# Editing a minibinder against a gamma-butyrobetaine hydroxylase-like protein

The target is a gamma-butyrobetaine hydroxylase-like N-terminal domain-containing protein from Alteromonadales.

Target sequence: MALTMISITDAQLHCDSSLVKVCFDDNSNHFISFELLRIYSPMACKVPDGHQQPRLVTDKAFVRVDKMTHLPKGGLTITFDDGHFSGIFEPHYLLKLCQEQDSLWCDYLARFKAAQQWRNNTISAQVLY

Starting binder: QRVFDVRLEKQLGPNVGTFVFRGRRFAFRFNENAGEYRLFHPHGRILEVESVDFERKRARIIEQ

Predicted complex (target, then binder):
């Protein structure tokens, strides 16, 4: 089964719940949060020059969507109210996010916890009087 | 940890819904692989959804 065979048939903003409903041509329907889309947007996942991983996205629990566009070529783009442009969520990638969202949350929260623990250790070492 | 019985706000699908707790809206879904309800928002939140009764429009939630 070729990955390029999946298509997005519909996408709806549910702003009061901060969810996007995405429908695919395999008759599956999925909800996914604005926050998870912001964390794992294609542009947010780019690795900056000279770095080993993407920058950690933080403080997006209440992010809103300013604009969502379903492209003629089949992808989805989102502009968030913090000014971030998502890049193109290709249909296969968006389906993966929807299907794997629990594990993606676990991965994100582990990265967040590790960064917070590192910051706490550094702050403790700096308080010397 | 504390257990609360909350009223469901909306049902968005067969196993997808929302509730309001302490002035804030939470959305949840049933994860068939895990056999349990999960919040759509970050798992670092202190709330867990223990059970949902869509017929009675009630849910039991756990605050850590």
């Amino acid at each position: 089964m070729a990955l390029t065979m999946i298509s997005i048939t519909d996408a709806q903003l549910h702003c009061d719940s901060s969810l996007v409903k995405v429908c695919f041509d395999d008759n599956s329907n999925h909800f996914i949060s604005f926050e998870l889309l912001r964390i794992y947007s294609p542009m947010a996942c780019k690795v900056p020059d000279g770095h080993q991983q993407p920058r950690l996205v933080t403080d997006k629990a209440f992010v809103r969507v300013d604009k969502m566009t379903h492209l003629p070529k089949g992808g989805l783009t989102i502009t968030f109210d913090d000014g971030h442009f998502s890049g193109i969520f290709e249909p296969h990638y968006l389906l993966k996010l929807c299907q794997e969202q629990d594990s993606l949350w676990c991965d994100y929260l582990a990265r967040f916890k590790a960064a917070q623990q590192w910051r706490n250790n550094t702050i403790s070492a700096q308080v010397l009087y | 940890q504390r257990v609360f019985d909350v009223r469901l706000e909306k049902q968005l699908g067969p196993n997808v819904g929302t509730f309001v707790f302490r002035g804030r809206r939470f959305a949840f879904r049933f994860n068939e692989n895990a056999g349990e309800y999960r919040l759509f928002h970050p798992h670092g939140r202190i709330l867990e959804v223990e059970s949902v009764d869509f017929e009675r429009k009630r849910a039991r939630i756990i605050e850590q």

All structures and binding effects here are computed, not measured.

## The loop at position 40, and strand 2

Design 1. Our model suggests that Phe40→Met has little effect on recognition of the target. From its binder loop, Phe40 rests against the target's Leu19, Phe31, Ile32 and Gln101, and makes a backbone hydrogen bond to target Trp105. Methionine keeps only the hydrophobic contacts with Leu19, Phe31 and Ile32, which may be enough. Elsewhere, binder Arg38 loses its salt bridge to target Asp102, while binder Asn31 and His43 settle against target Asp102 and Phe112, respectively. The starting binder remains the running best.

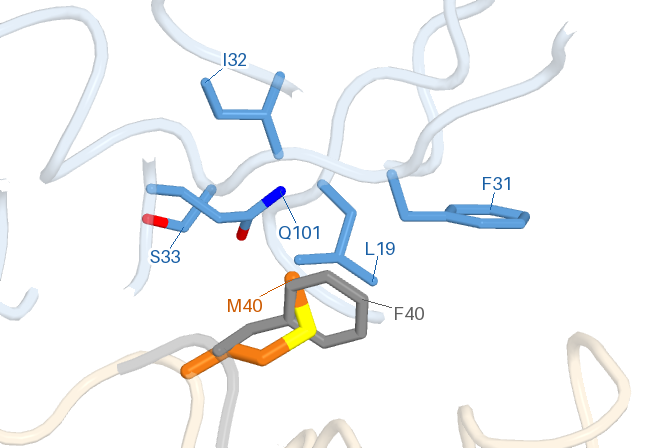
Phe40→Met, with the old side chain in gray, the new one in orange, and target Leu19, Phe31, Ile32, Ser33 and Gln101 in blue. In every panel, a dashed line is a polar contact in that particular model; some don't hold up in repeat predictions, and the text doesn't count them.

Design 2. If you make Phe40→Asn in this binder, predicted binding goes down sharply. The model finds no reliable placement for the binder, so there are no new contacts to read. A small polar amide is probably a poor cover for the hydrophobic patch that phenylalanine and methionine both reach.

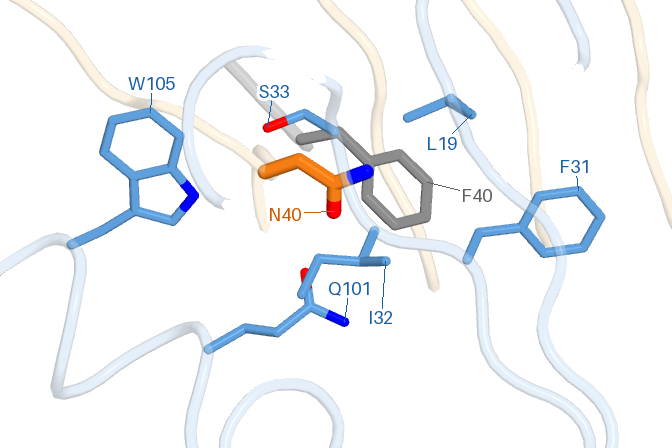
Phe40→Asn, with target residues including Leu19, Phe31, Ile32 and Trp105.

Design 3. Now, when it comes to Glu9→Leu, modelled binding stays about where it was. Neither side chain at this strand 2 position touches the target consistently. Binder Arg24 and Ala27 lose their respective contacts with target Phe62 and Leu19, at no apparent cost. The edit is not carried forward.

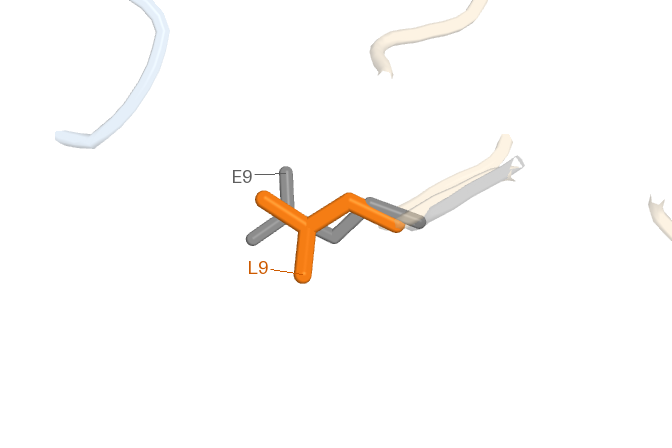
Glu9→Leu, with no target residue close enough to be drawn.

## Strands 4 and 5 and the target helix

Design 4. Consider Arg29→Ser. Relative to the running best, predicted affinity is essentially unchanged. On binder strand 4, Arg29 lies against and hydrogen-bonds to target Gln101, and forms a salt bridge with its helical neighbor Asp102. Serine keeps none of this, and binder Ala27 leaves target Leu19. A new hydrogen bond from binder His43 to target Glu35 may compensate. The running best retains arginine.

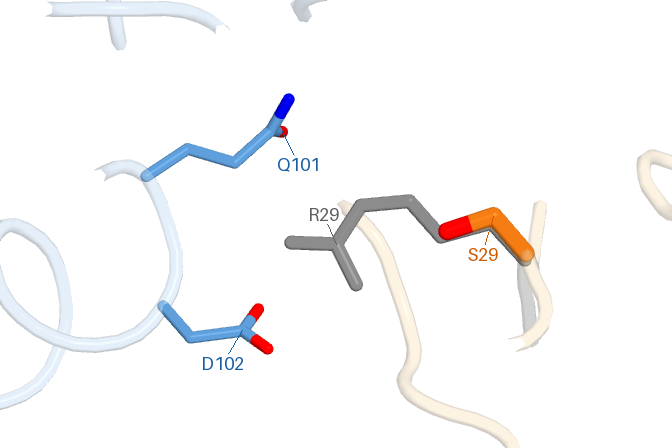
Arg29→Ser beside target Gln101 and Asp102.

Design 5. The model suggests that Arg38→Met leaves recognition much the same. This strand 5 position gives up its salt bridge to target Asp102, which methionine only grazes. Binder Asn31 closes in on that aspartate, and binder Phe40 loses touch with target Gln101. The salt bridge appears dispensable, but the edit is not kept.

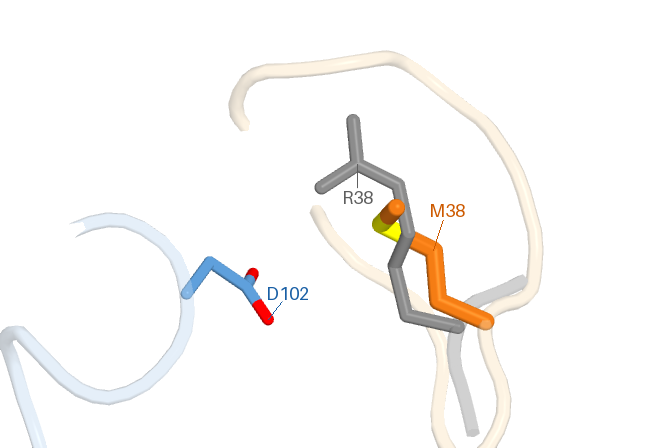
Arg38→Met beside target Asp102.

Design 6. If you make Arg38→His instead, computed binding more or less stays put, and the running best stands. Histidine sits against target Asp102 and hydrogen-bonds to it, so one polar interaction replaces another.

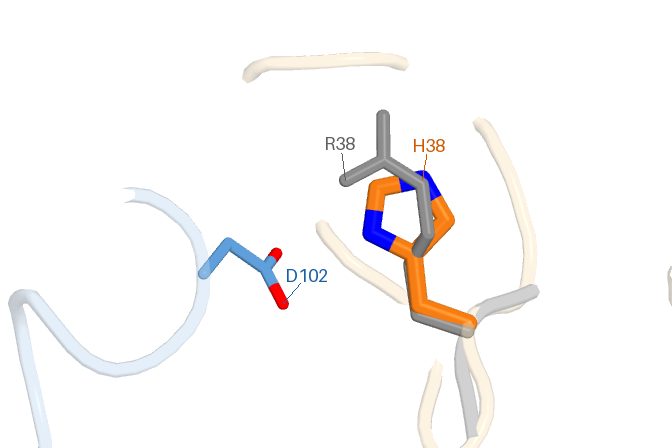
Arg38→His beside target Asp102.

Design 7. When it comes to Arg29→Glu together with Phe40→Tyr, predicted binding gets much worse. No dependable bound structure emerges. Glutamate could repel target Asp102, and tyrosine could push a hydroxyl into the hydrophobic patch, but the pair does not reveal which edit is responsible.

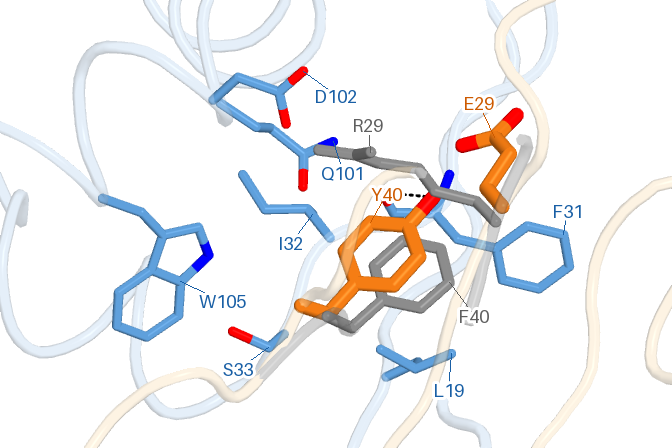
Phe40→Tyr and Arg29→Glu, with target residues including Leu19, Phe31, Gln101 and Asp102.

Design 8. Consider Arg29→Thr with His43→Tyr. Expected affinity is lowered, and the binder's position becomes uncertain. Threonine cannot form the salt bridge to target Asp102, but neither can the tolerated serine. His43, in a binder loop, has no lasting contact to lose at this stage. The contacts leave the drop unexplained.

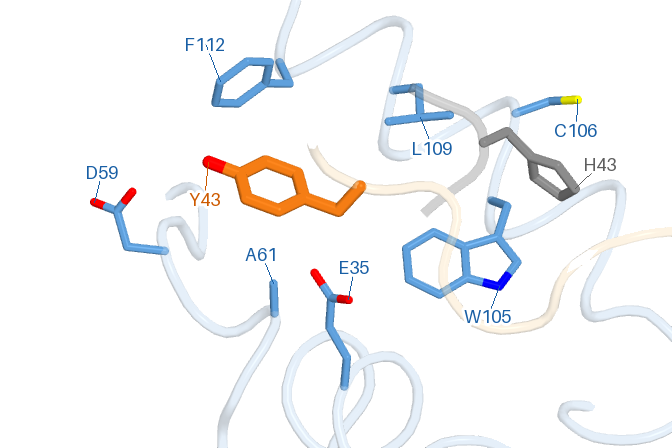
His43→Tyr laid onto the earlier design's pose, with target residues including Glu35, Ala61, Trp105 and Phe112.

## Binder loops and strand 4

Design 9. Our model suggests that Arg45→Glu enhances recognition of the target. Neither residue at this loop position makes a persistent contact, and the only change elsewhere is that binder Arg24 leaves target Phe62. The charge reversal might act on the loop's conformation or at long range, but the contacts do not explain the gain. This design becomes the running best.

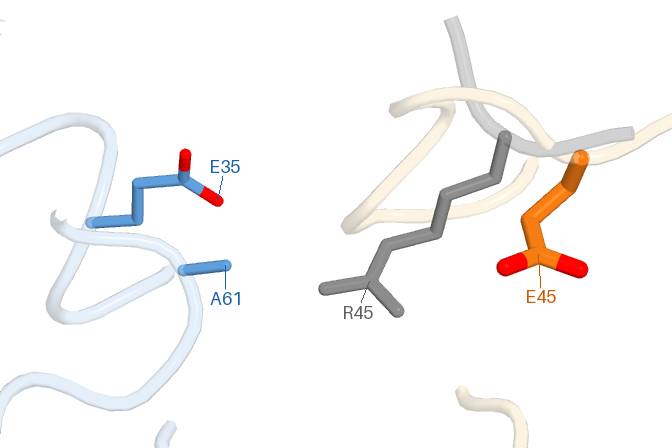
Arg45→Glu, with target Glu35 and Ala61.

Design 10. If you make Arg29→Tyr, predicted binding goes down. Tyrosine offers target Asp102 a hydrogen bond in place of the salt bridge and gives up the packing against target Gln101. Binder Phe40 also loses its backbone hydrogen bond to target Trp105. Since serine was tolerated earlier, an awkward fit of the ring seems a likelier cause than lost charge alone.

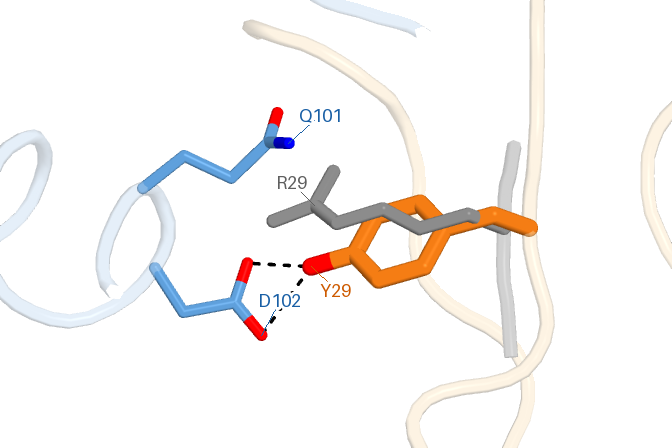
Arg29→Tyr beside target Gln101 and Asp102.

Design 11. Now, with Pro42→Ile, modelled binding gets worse. Proline in this binder loop nestles against target Trp105, whereas isoleucine merely brushes target Trp105 and Glu35. Proline rings often pair well with aromatic faces, and this one may also hold the loop in shape.

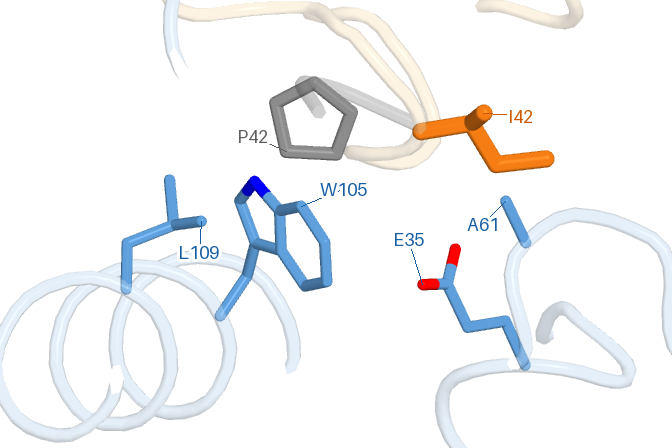
Pro42→Ile, with target Glu35, Ala61, Trp105 and Leu109.

Design 12. Consider Ala34→Leu. Relative to the running best, predicted affinity is raised. This loop position has no stable contact with the target before or after, so the effect is presumably indirect. Binder Phe40 gains packing against target Ile32, while binder Arg38 loses its salt bridge to target Asp102. Leu34 joins Glu45 in the running best.

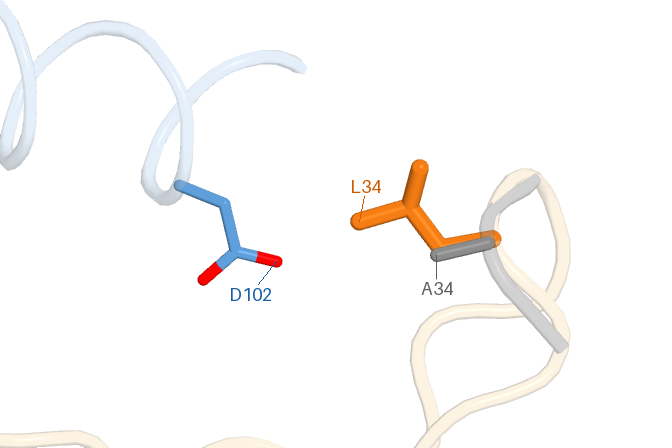
Ala34→Leu, with target Asp102.

## The surfaces around target Phe31 and Trp105

Design 13. The model suggests that Leu12→Arg strongly hinders recognition. Leu12, on binder strand 2, leans on target Phe31, and with arginine there the complex cannot be modelled reliably. A long, charged side chain probably fits this nonpolar spot poorly.

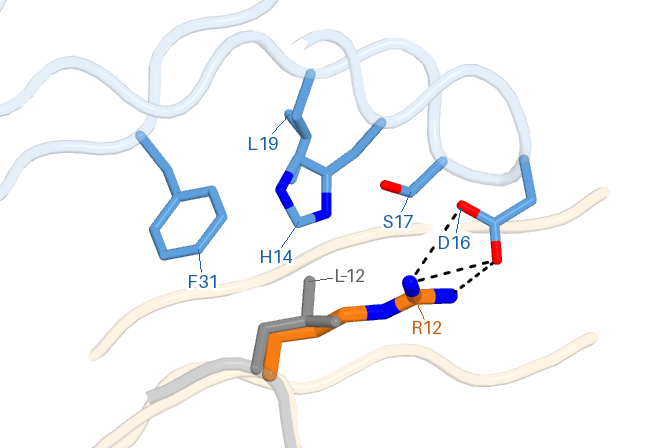
Leu12→Arg, with target His14, Asp16, Ser17, Leu19 and Phe31.

Design 14. If you make Leu12→Phe and Pro42→Arg together, computed binding goes down steeply. Phenylalanine still meets target Phe31, but arginine abandons target Trp105, and binder His41 parts from target Ser33. These losses cast suspicion on the loop edit, although neither edit is tested alone.

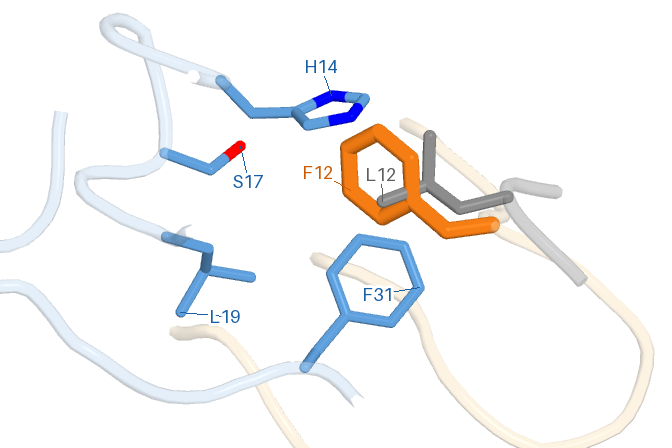
Leu12→Phe, with target His14, Ser17, Leu19 and Phe31.

Design 15. When it comes to Asn31→His with His43→Phe, predicted binding gets far worse. In the running best, Asn31 on strand 4 hydrogen-bonds to target Asp102, and binder His43 now lies against target Trp105, Tyr108, Leu109 and Phe112. The edited binder has no trustworthy placement, so disruption at either site, or both, could be the cause.

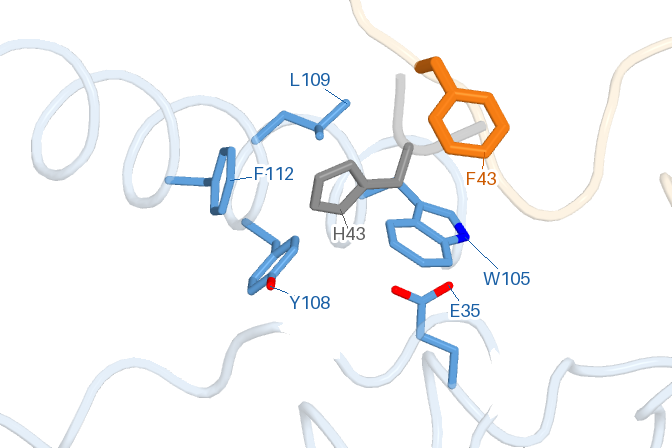
His43→Phe, with target Glu35, Trp105, Tyr108, Leu109 and Phe112.

Design 16. Consider Phe40→Leu with His43→Tyr. Predicted affinity is greatly raised. Leucine keeps the contacts with target Leu19 and Phe31 and the backbone hydrogen bond to Trp105, while releasing Ile32 and Gln101. Tyrosine leaves histidine's site around target Trp105 for the target loop at Ala61 and Phe62. Binder His41 gains packing and a hydrogen bond with target Glu35, and binder Arg24 returns to target Phe62.

The smaller leucine may let the loop settle differently. Tyr43 also appears in the weaker design 8, with a different partner, so the credit belongs to the pair. Both edits enter the running best.

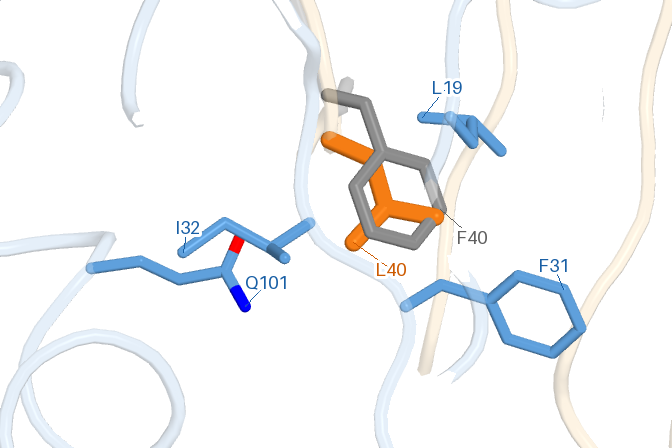
Phe40→Leu, with target Leu19, Phe31, Ile32 and Gln101.

Design 17. Our model suggests that Leu12→Val with Leu39→Phe severely hinders recognition. No convincing bound arrangement is found. Valine may be too short to cover target Phe31. Leu39, on binder strand 5, only skims target Asp102 and Trp105, but a ring there might distort the adjoining loop. The two effects cannot be separated.

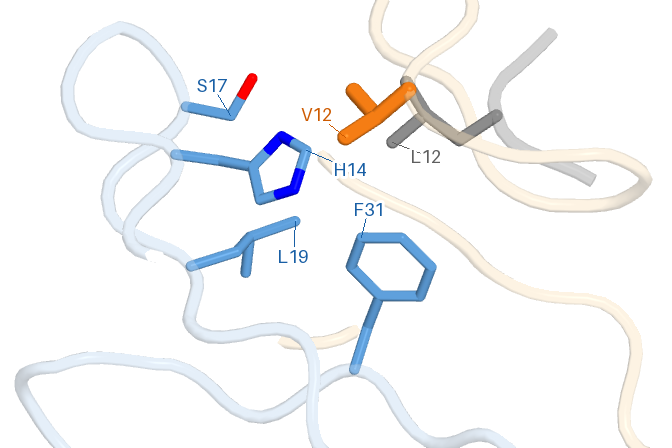
Leu12→Val, with target His14, Ser17, Leu19 and Phe31.

Design 18. If you make Leu39→Ala, predicted binding goes down a long way. Alanine retains a faint contact with target Asp102 but not Trp105, and binder Arg24 loses target Phe62. Such small changes hardly explain the drop, so leucine may serve mainly to support the binder's own structure.

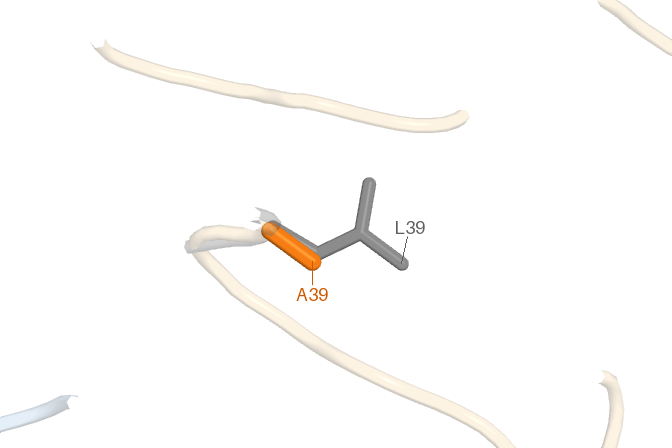
Leu39→Ala, with no target residue near enough to be drawn.

## The interface as a whole

The overall best is design 16, which carries Ala34→Leu, Phe40→Leu, His43→Tyr and Arg45→Glu. It is predicted to bind far better than the starting binder, and its interface is modelled with confidence.

Final binder: QRVFDVRLEKQLGPNVGTFVFRGRRFAFRFNENLGEYRLLHPYGEILEVESVDFERKRARIIEQ

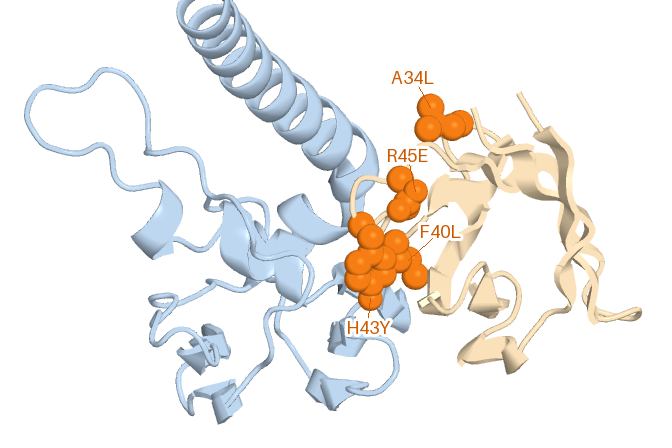
The final complex, with the target in pale blue, the binder in pale orange and the side chains that differ from the start as orange spheres.

The predictions favor hydrophobic cover for target Phe31, supplied by binder Leu12, Val16 and Leu40, with Leu40 also reaching target Leu19. In the binder loop, they favor Leu40 paired with Tyr43, which meets target Ala61 and Phe62. Between them, Pro42 rests on target Trp105, and His41 hydrogen-bonds to target Glu35 and the Ala61 backbone. Binder Leu34, Leu39 and Glu45 are also favored, despite little or no direct contact.

Polar residues complete the modelled interface: binder Lys10 and Arg25 engage target Asp16, and binder Arg29, Asn31 and Arg38 surround target Asp102. Positive charge seems optional at binder position 29, which tolerates serine, and at 38, which tolerates methionine or histidine.

The predictions argue against giving the binder asparagine at 40, arginine at 12, tyrosine at 29, isoleucine at 42 or alanine at 39. The other unfavorable edits, including an acid at 29, appear only in pairs and warrant caution rather than an individual verdict.